# Antibody side-chain swaps against an HMA domain-containing protein

The target is an HMA domain-containing protein from Coriobacteriales.

Target sequence: MKYIIKTEGLMCGHCDASVETELLKVAGVTDADADHETQTVEVETSEAVDTNLLAQAVHAAGEKFHALSVTEA

Starting antibody Fv, numbered sequentially along each chain: VH: QVQLVQSGAEVKKPGASVKVSCKASGYTFEDYYIHWVRQAPGQGLEWMGRIEPKDGDTKYAPRLQDRVTMTRDTSTSTVYMELSSLRSEDTAVYYCARSMKDGAMIRWGQGTTVTVSS VL: DVVMTQSPLSLPVTLGQPASISCKSSQSLDDSDNYNRLHWFQQRPGQSPRRLIFKTPFRSSGVPDRFSGSGSGTDFTLKISRVEAEDVGVYYCMQNLQGPDTFGQGTRLEIK

Nothing here is measured; both the structures and the outcomes are computed predictions.

## Candidate 1: heavy Ile106Leu

Heavy Ile106, in CDR-H3, makes no consistent contact with the target. With leucine there, predicted binding deteriorates versus the baseline, which for now is the starting design. The variant has no reliable pose, and the contacts do not explain why. Isoleucine stays.

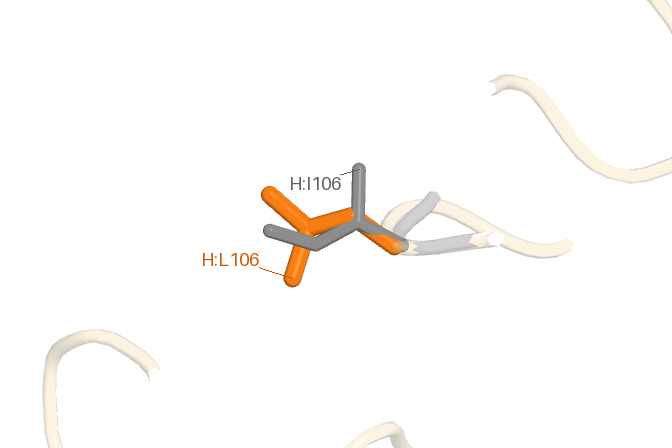
Heavy Ile106Leu laid onto the baseline pose, old side chain gray and new orange; target residues, blue in close-ups, are too distant to appear here. Only one of the repeated predictions is pictured each time, with dashes for its possible hydrogen bonds; some don't hold up in repeat predictions, and the text doesn't count them.

## Candidate 2: light Arg37Ser

Light Arg37, in CDR-L1, forms a salt bridge with target Glu20. The swap to serine weakens predicted binding, so arginine stays. The antibody can no longer be placed with confidence, probably because a short, neutral serine has neither the reach nor the charge to pair with that carboxylate.

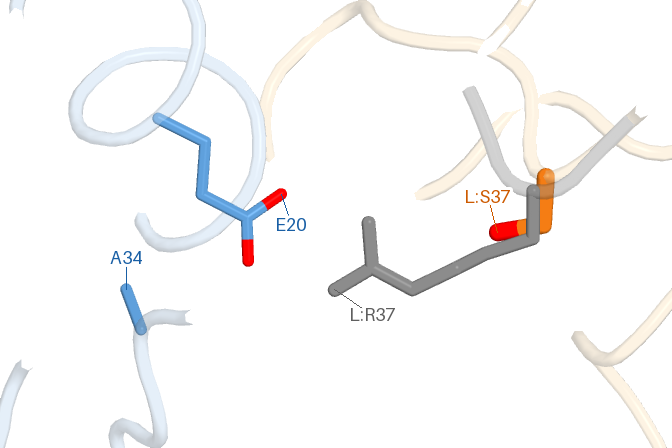
Light Arg37Ser laid onto the baseline pose, with target Glu20 and Ala34.

## Candidate 3: light Phe54His

Light Phe54 is a framework residue resting against target Leu24 and Asp31. Modelled engagement of the target wanes with histidine, and the swap is dropped. No dependable pose emerges. A polar imidazole may be a poorer partner for the target's leucine than a hydrocarbon side chain is.

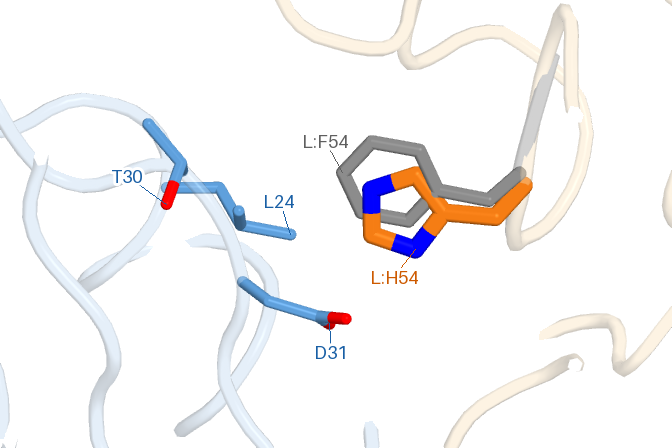
Light Phe54His laid onto the baseline pose, with target Leu24, Thr30 and Asp31.

## Candidate 4: heavy Tyr32Thr

Heavy Tyr32, in CDR-H1, lies against target Lys2 and Glu44 and hydrogen-bonds to the latter. The prediction flags threonine as a possible affinity loss, so tyrosine remains. The variant's placement is uncertain, but threonine is presumably too short to deliver its hydroxyl to the glutamate or replace the ring's packing.

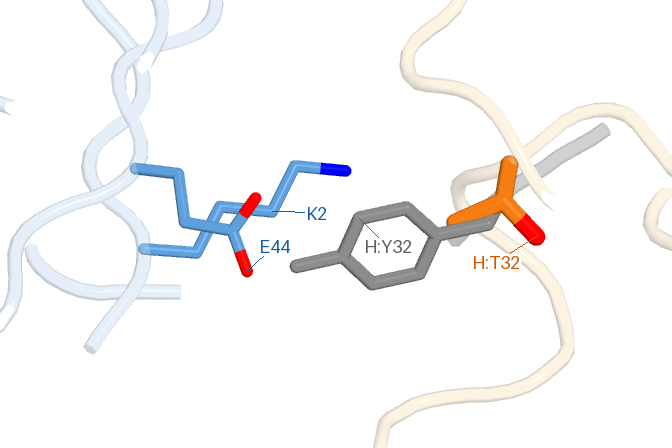
Heavy Tyr32Thr laid onto the baseline pose, with target Lys2 and Glu44.

## Candidate 5: light Asp33Glu

Light Asp33, in CDR-L1, touches target Cys12. With glutamate, computed binding deteriorates versus the baseline, which stands. The complex has no convincing pose. Since the charge is conserved, the extra methylene may simply fit poorly against this target loop.

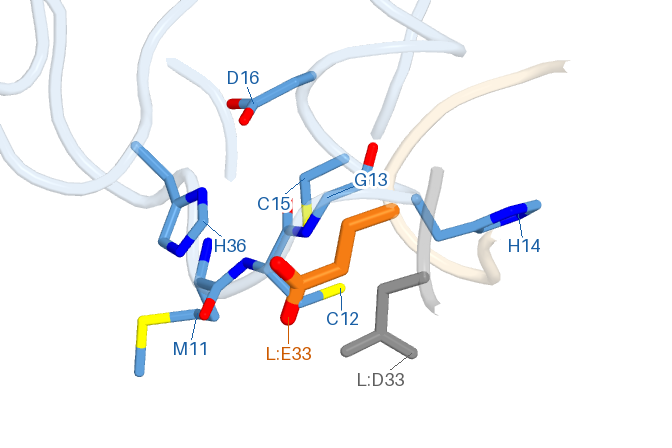
Light Asp33Glu laid onto the baseline pose, with target Met11 through Asp16 and His36.

## Candidate 6: light Asn34Gly

Next door, light Asn34 sits against target Gly13. Glycine is predicted to weaken binding and is not kept. Again the pose is unresolved. Removing the side chain plausibly costs some packing and also loosens CDR-L1.

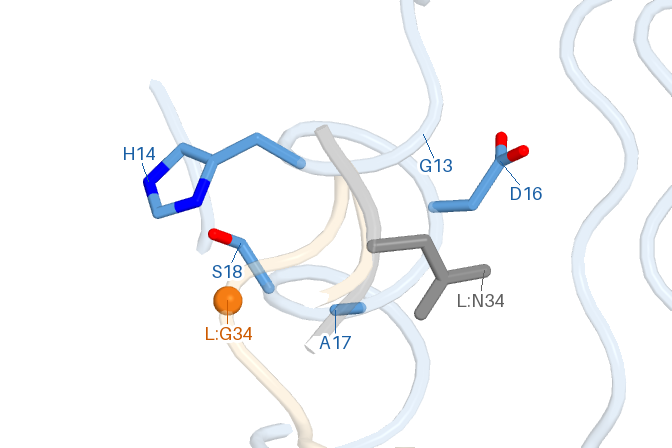
Light Asn34Gly laid onto the baseline pose, with target Gly13, His14 and Asp16 through Ser18.

## Candidate 7: heavy Asp31Gly, Lys101Arg and Asp102Lys

Heavy Asp31, in CDR-H1, meets target Lys2 through packing and a backbone hydrogen bond. In CDR-H3, heavy Lys101 forms a salt bridge with target Asp35, while heavy Asp102 touches target Asp33 and lies near the like charge of that same Asp35. Modelled engagement intensifies greatly, and the triple variant becomes the baseline.

Heavy Gly31 keeps the backbone bond. Heavy Arg101 keeps the salt bridge and adds a backbone hydrogen bond to target Glu42. Heavy Lys102 pairs with target Asp16, lies against target Asp33 and Asp35, and bonds to the backbone of target Ala34. Elsewhere, light Ser32 gains a backbone bond with target Gly13, though light Asp33 nears the like charge of target Glu37 and light Lys55 loses its bridge to target Glu20.

Reversing a negative charge beside an acidic patch is the likeliest explanation, but none of these swaps is tested alone.

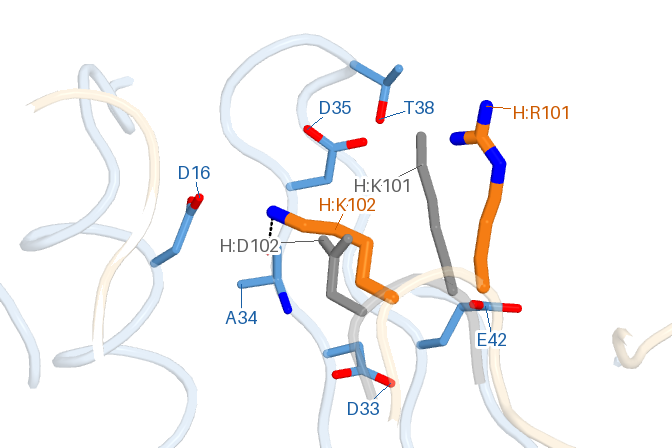
Heavy Asp102Lys and Lys101Arg, with target Asp16, Asp33, Ala34, Asp35 and Glu42.

## Candidate 8: heavy Gly103His

Heavy Gly103, in CDR-H3, hydrogen-bonds through its backbone to target Asp33. Histidine is flagged for a large predicted affinity loss, so glycine stays.

The ring lies against target Asp31, and this position's backbone bond is gone. Heavy Lys102 and light Lys55 pick up new polar contacts, but light Phe54 and Lys55 lose their hold on target Asp31, and heavy Tyr32 loses its bond to target Glu44. The bulky ring seems to unsettle the surrounding interface.

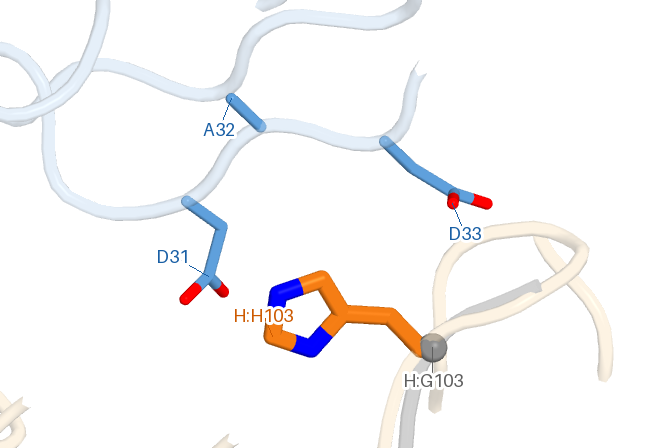
Heavy Gly103His, with target Asp31, Ala32 and Asp33.

## Candidate 9: light Phe58Val

Light Phe58, in CDR-L2, rests on Thr21 and Leu24 of a target helix. Valine improves predicted binding and is carried forward.

The pose shifts, putting the valine against target Ala17 and Glu20, about a helical turn away. Heavy Met100 now reaches target Val43, and heavy Lys102 gains a backbone bond to target Asp33 and a salt bridge with target Asp35. Heavy Arg101 gives up its bridge and backbone bond. The smaller side chain probably lets the whole antibody settle differently.

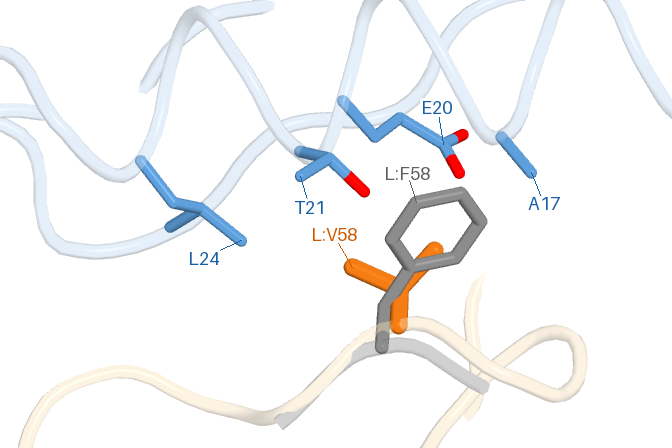
Light Phe58Val, with the old binder laid onto the new pose beside target Ala17, Glu20, Thr21 and Leu24.

## Candidate 10: heavy Tyr32Trp and Arg101Val, light Asp33Trp

Heavy Tyr32 touches target Lys2 and hydrogen-bonds to target Glu44, while heavy Arg101 now only grazes target Asp33 and Glu42. Light Asp33 shares a backbone bond with target Gly13. With all three swapped, predicted binding deteriorates, and the baseline stands.

Heavy Trp32 contacts target Lys2 and Glu44 without the hydrogen bond, and heavy Val101 just brushes target Glu42. Light Trp33 leans on target Cys12 and loses the backbone bond. The missing bonds or the reduced positive charge could be responsible; the effects cannot be separated.

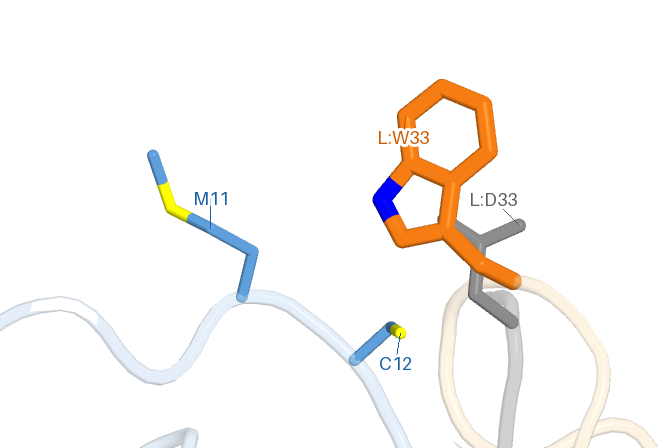
Light Asp33Trp, with target Met11 and Cys12.

## Candidate 11: heavy Ile106Asn

In the current pose, heavy Ile106 lies against target Asp31. Modelled engagement persists about unchanged with asparagine, so isoleucine is retained.

The amide hydrogen-bonds to the same aspartate. Light Asp33 gains a bond to target His36, while light Tyr35 loses one to target His14. These look like even trades. Leucine was tried on a different baseline, so the two replacements are not directly comparable.

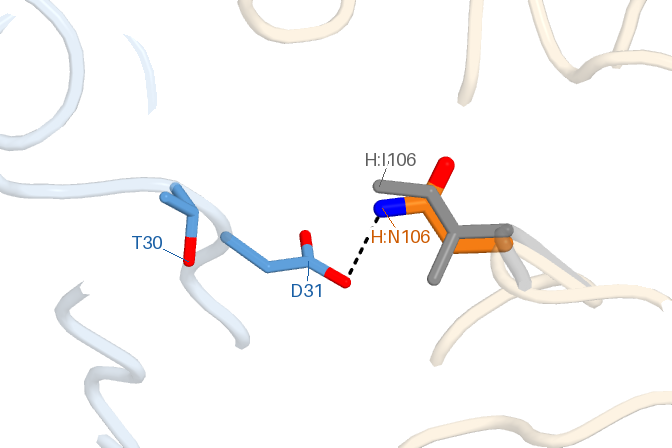
Heavy Ile106Asn, with target Thr30 and Asp31.

## Candidate 12: heavy Gly103Asn

Heavy Gly103 now makes only glancing contact with target Asp33. The prediction flags asparagine as a possible affinity gain, and it joins the baseline.

Heavy Asn103 hydrogen-bonds to target Asp31 and the backbone of target Ala32, and meets target Asp33 through packing and its own backbone. Heavy Arg101 also gains a backbone bond to target Asp33, while light Tyr35 loses its bond to target His14. A compact, neutral amide apparently fits along this strand as histidine, on an earlier baseline, did not.

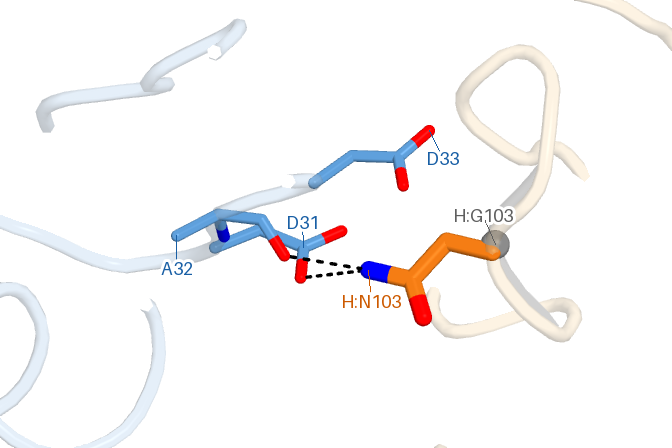
Heavy Gly103Asn, with target Asp31, Ala32 and Asp33.

## Candidate 13: light Asn36His, Phe54Val and Pro57Ser

Light Asn36, in CDR-L1, has no stable target partner at this stage. Light Phe54 rests on target Glu20 and Leu24, and light Pro57, in CDR-L2, skims target Ala17. With the three swaps, computed binding holds roughly steady, and none is adopted.

Light His36 touches target Gly13, light Val54 hardly reaches target Glu20, and light Ser57 has no lasting contact. Heavy Asn103 trades its bond to target Asp31 for one to target Glu20. Gains may offset losses, or the phenyl ring may matter less in this pose.

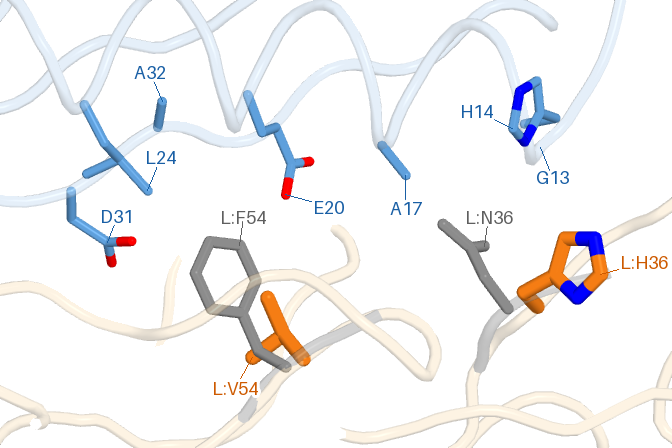
Light Phe54Val and Asn36His, with target residues including Gly13, Glu20 and Leu24.

## Candidate 14: heavy Asn103Arg

Heavy Asn103 hydrogen-bonds along target Asp31, Ala32 and Asp33. Arginine is predicted to weaken binding sharply, so asparagine stays.

The arginine forms salt bridges with target Glu20 and Asp33 and keeps the bond to target Ala32. However, the bond to target Asp31 disappears, as do the backbone bonds from heavy positions 101 and 103 to target Asp33. Heavy Tyr32 and Met100 also lose some packing. As with histidine, bulk is the likely problem, and favorable charge does not appear to compensate.

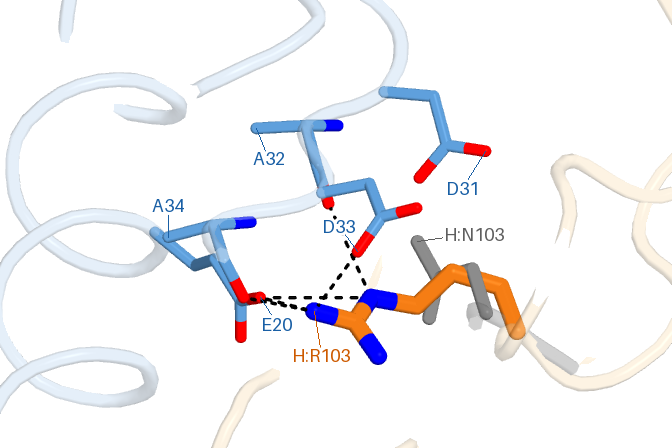
Heavy Asn103Arg, with target Glu20 and Asp31 through Ala34.

## Candidate 15: heavy Lys102Asn and Arg107Thr, light Lys55Phe

Heavy Lys102 forms salt bridges with target Asp35 and Glu37, and heavy Arg107, also in CDR-H3, with target Glu44. Light Lys55, in CDR-L2, bridges target Glu20 and Asp33 and bonds to the backbone of target Ala34. Modelled engagement wanes steeply with the three swaps, and the baseline stands.

Heavy Asn102 retains a backbone bond to target Asp33 and hydrogen-bonds to target Asp35. Heavy Thr107 has no consistent contact, and light Phe55 merely rests against target Glu20. Stripping these salt bridges from an acidic surface probably explains the loss, though no single swap can be blamed.

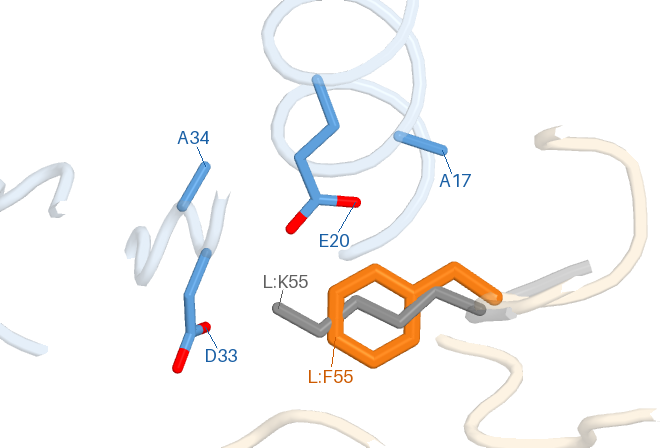
Light Lys55Phe, with target Ala17, Glu20, Asp33 and Ala34.

## The resulting design and what the target wants

Candidate 12 is the best overall, with far better predicted binding than the start. It carries heavy Asp31Gly, Lys101Arg, Asp102Lys and Gly103Asn, plus light Phe58Val.

Final sequence: VH: QVQLVQSGAEVKKPGASVKVSCKASGYTFEGYYIHWVRQAPGQGLEWMGRIEPKDGDTKYAPRLQDRVTMTRDTSTSTVYMELSSLRSEDTAVYYCARSMRKNAMIRWGQGTTVTVSS VL: DVVMTQSPLSLPVTLGQPASISCKSSQSLDDSDNYNRLHWFQQRPGQSPRRLIFKTPVRSSGVPDRFSGSGSGTDFTLKISRVEAEDVGVYYCMQNLQGPDTFGQGTRLEIK

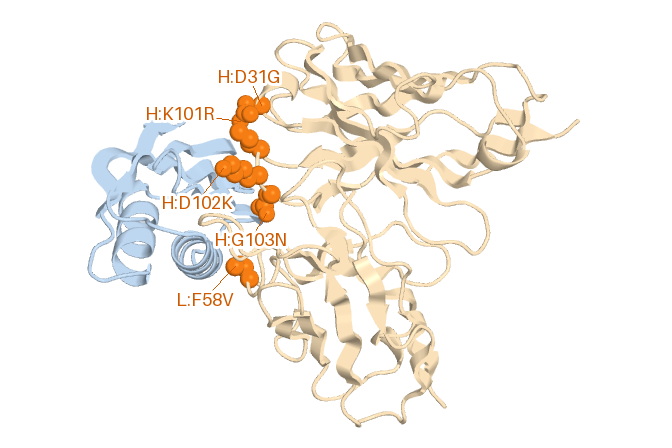
The final complex, target pale blue and binder pale orange, with side chains that differ from the start as orange spheres.

The predictions favor positive side chains placed against the target's carboxylates. Heavy Lys102 meets target Asp35 and Glu37, heavy Arg98 and Arg107 meet target Glu44, light Arg51 meets target Asp31, and light Lys55 spans target Glu20 and Asp33.

Along the target's strands, they favor a small hydrogen-bonding amide at heavy 103, with heavy Met100 providing broad packing and heavy Tyr32 supplying both a ring and a hydroxyl. Against the helix, they prefer valine to phenylalanine at light 58, and a nonpolar residue at light 54. Near target Cys12 and Gly13, they favor keeping the short, polar light Asp33 and Asn34.

They argue against bulk at heavy 103, even when positively charged, and against removing basic residues that form salt bridges. An acidic side chain at heavy 102 is probably best avoided too.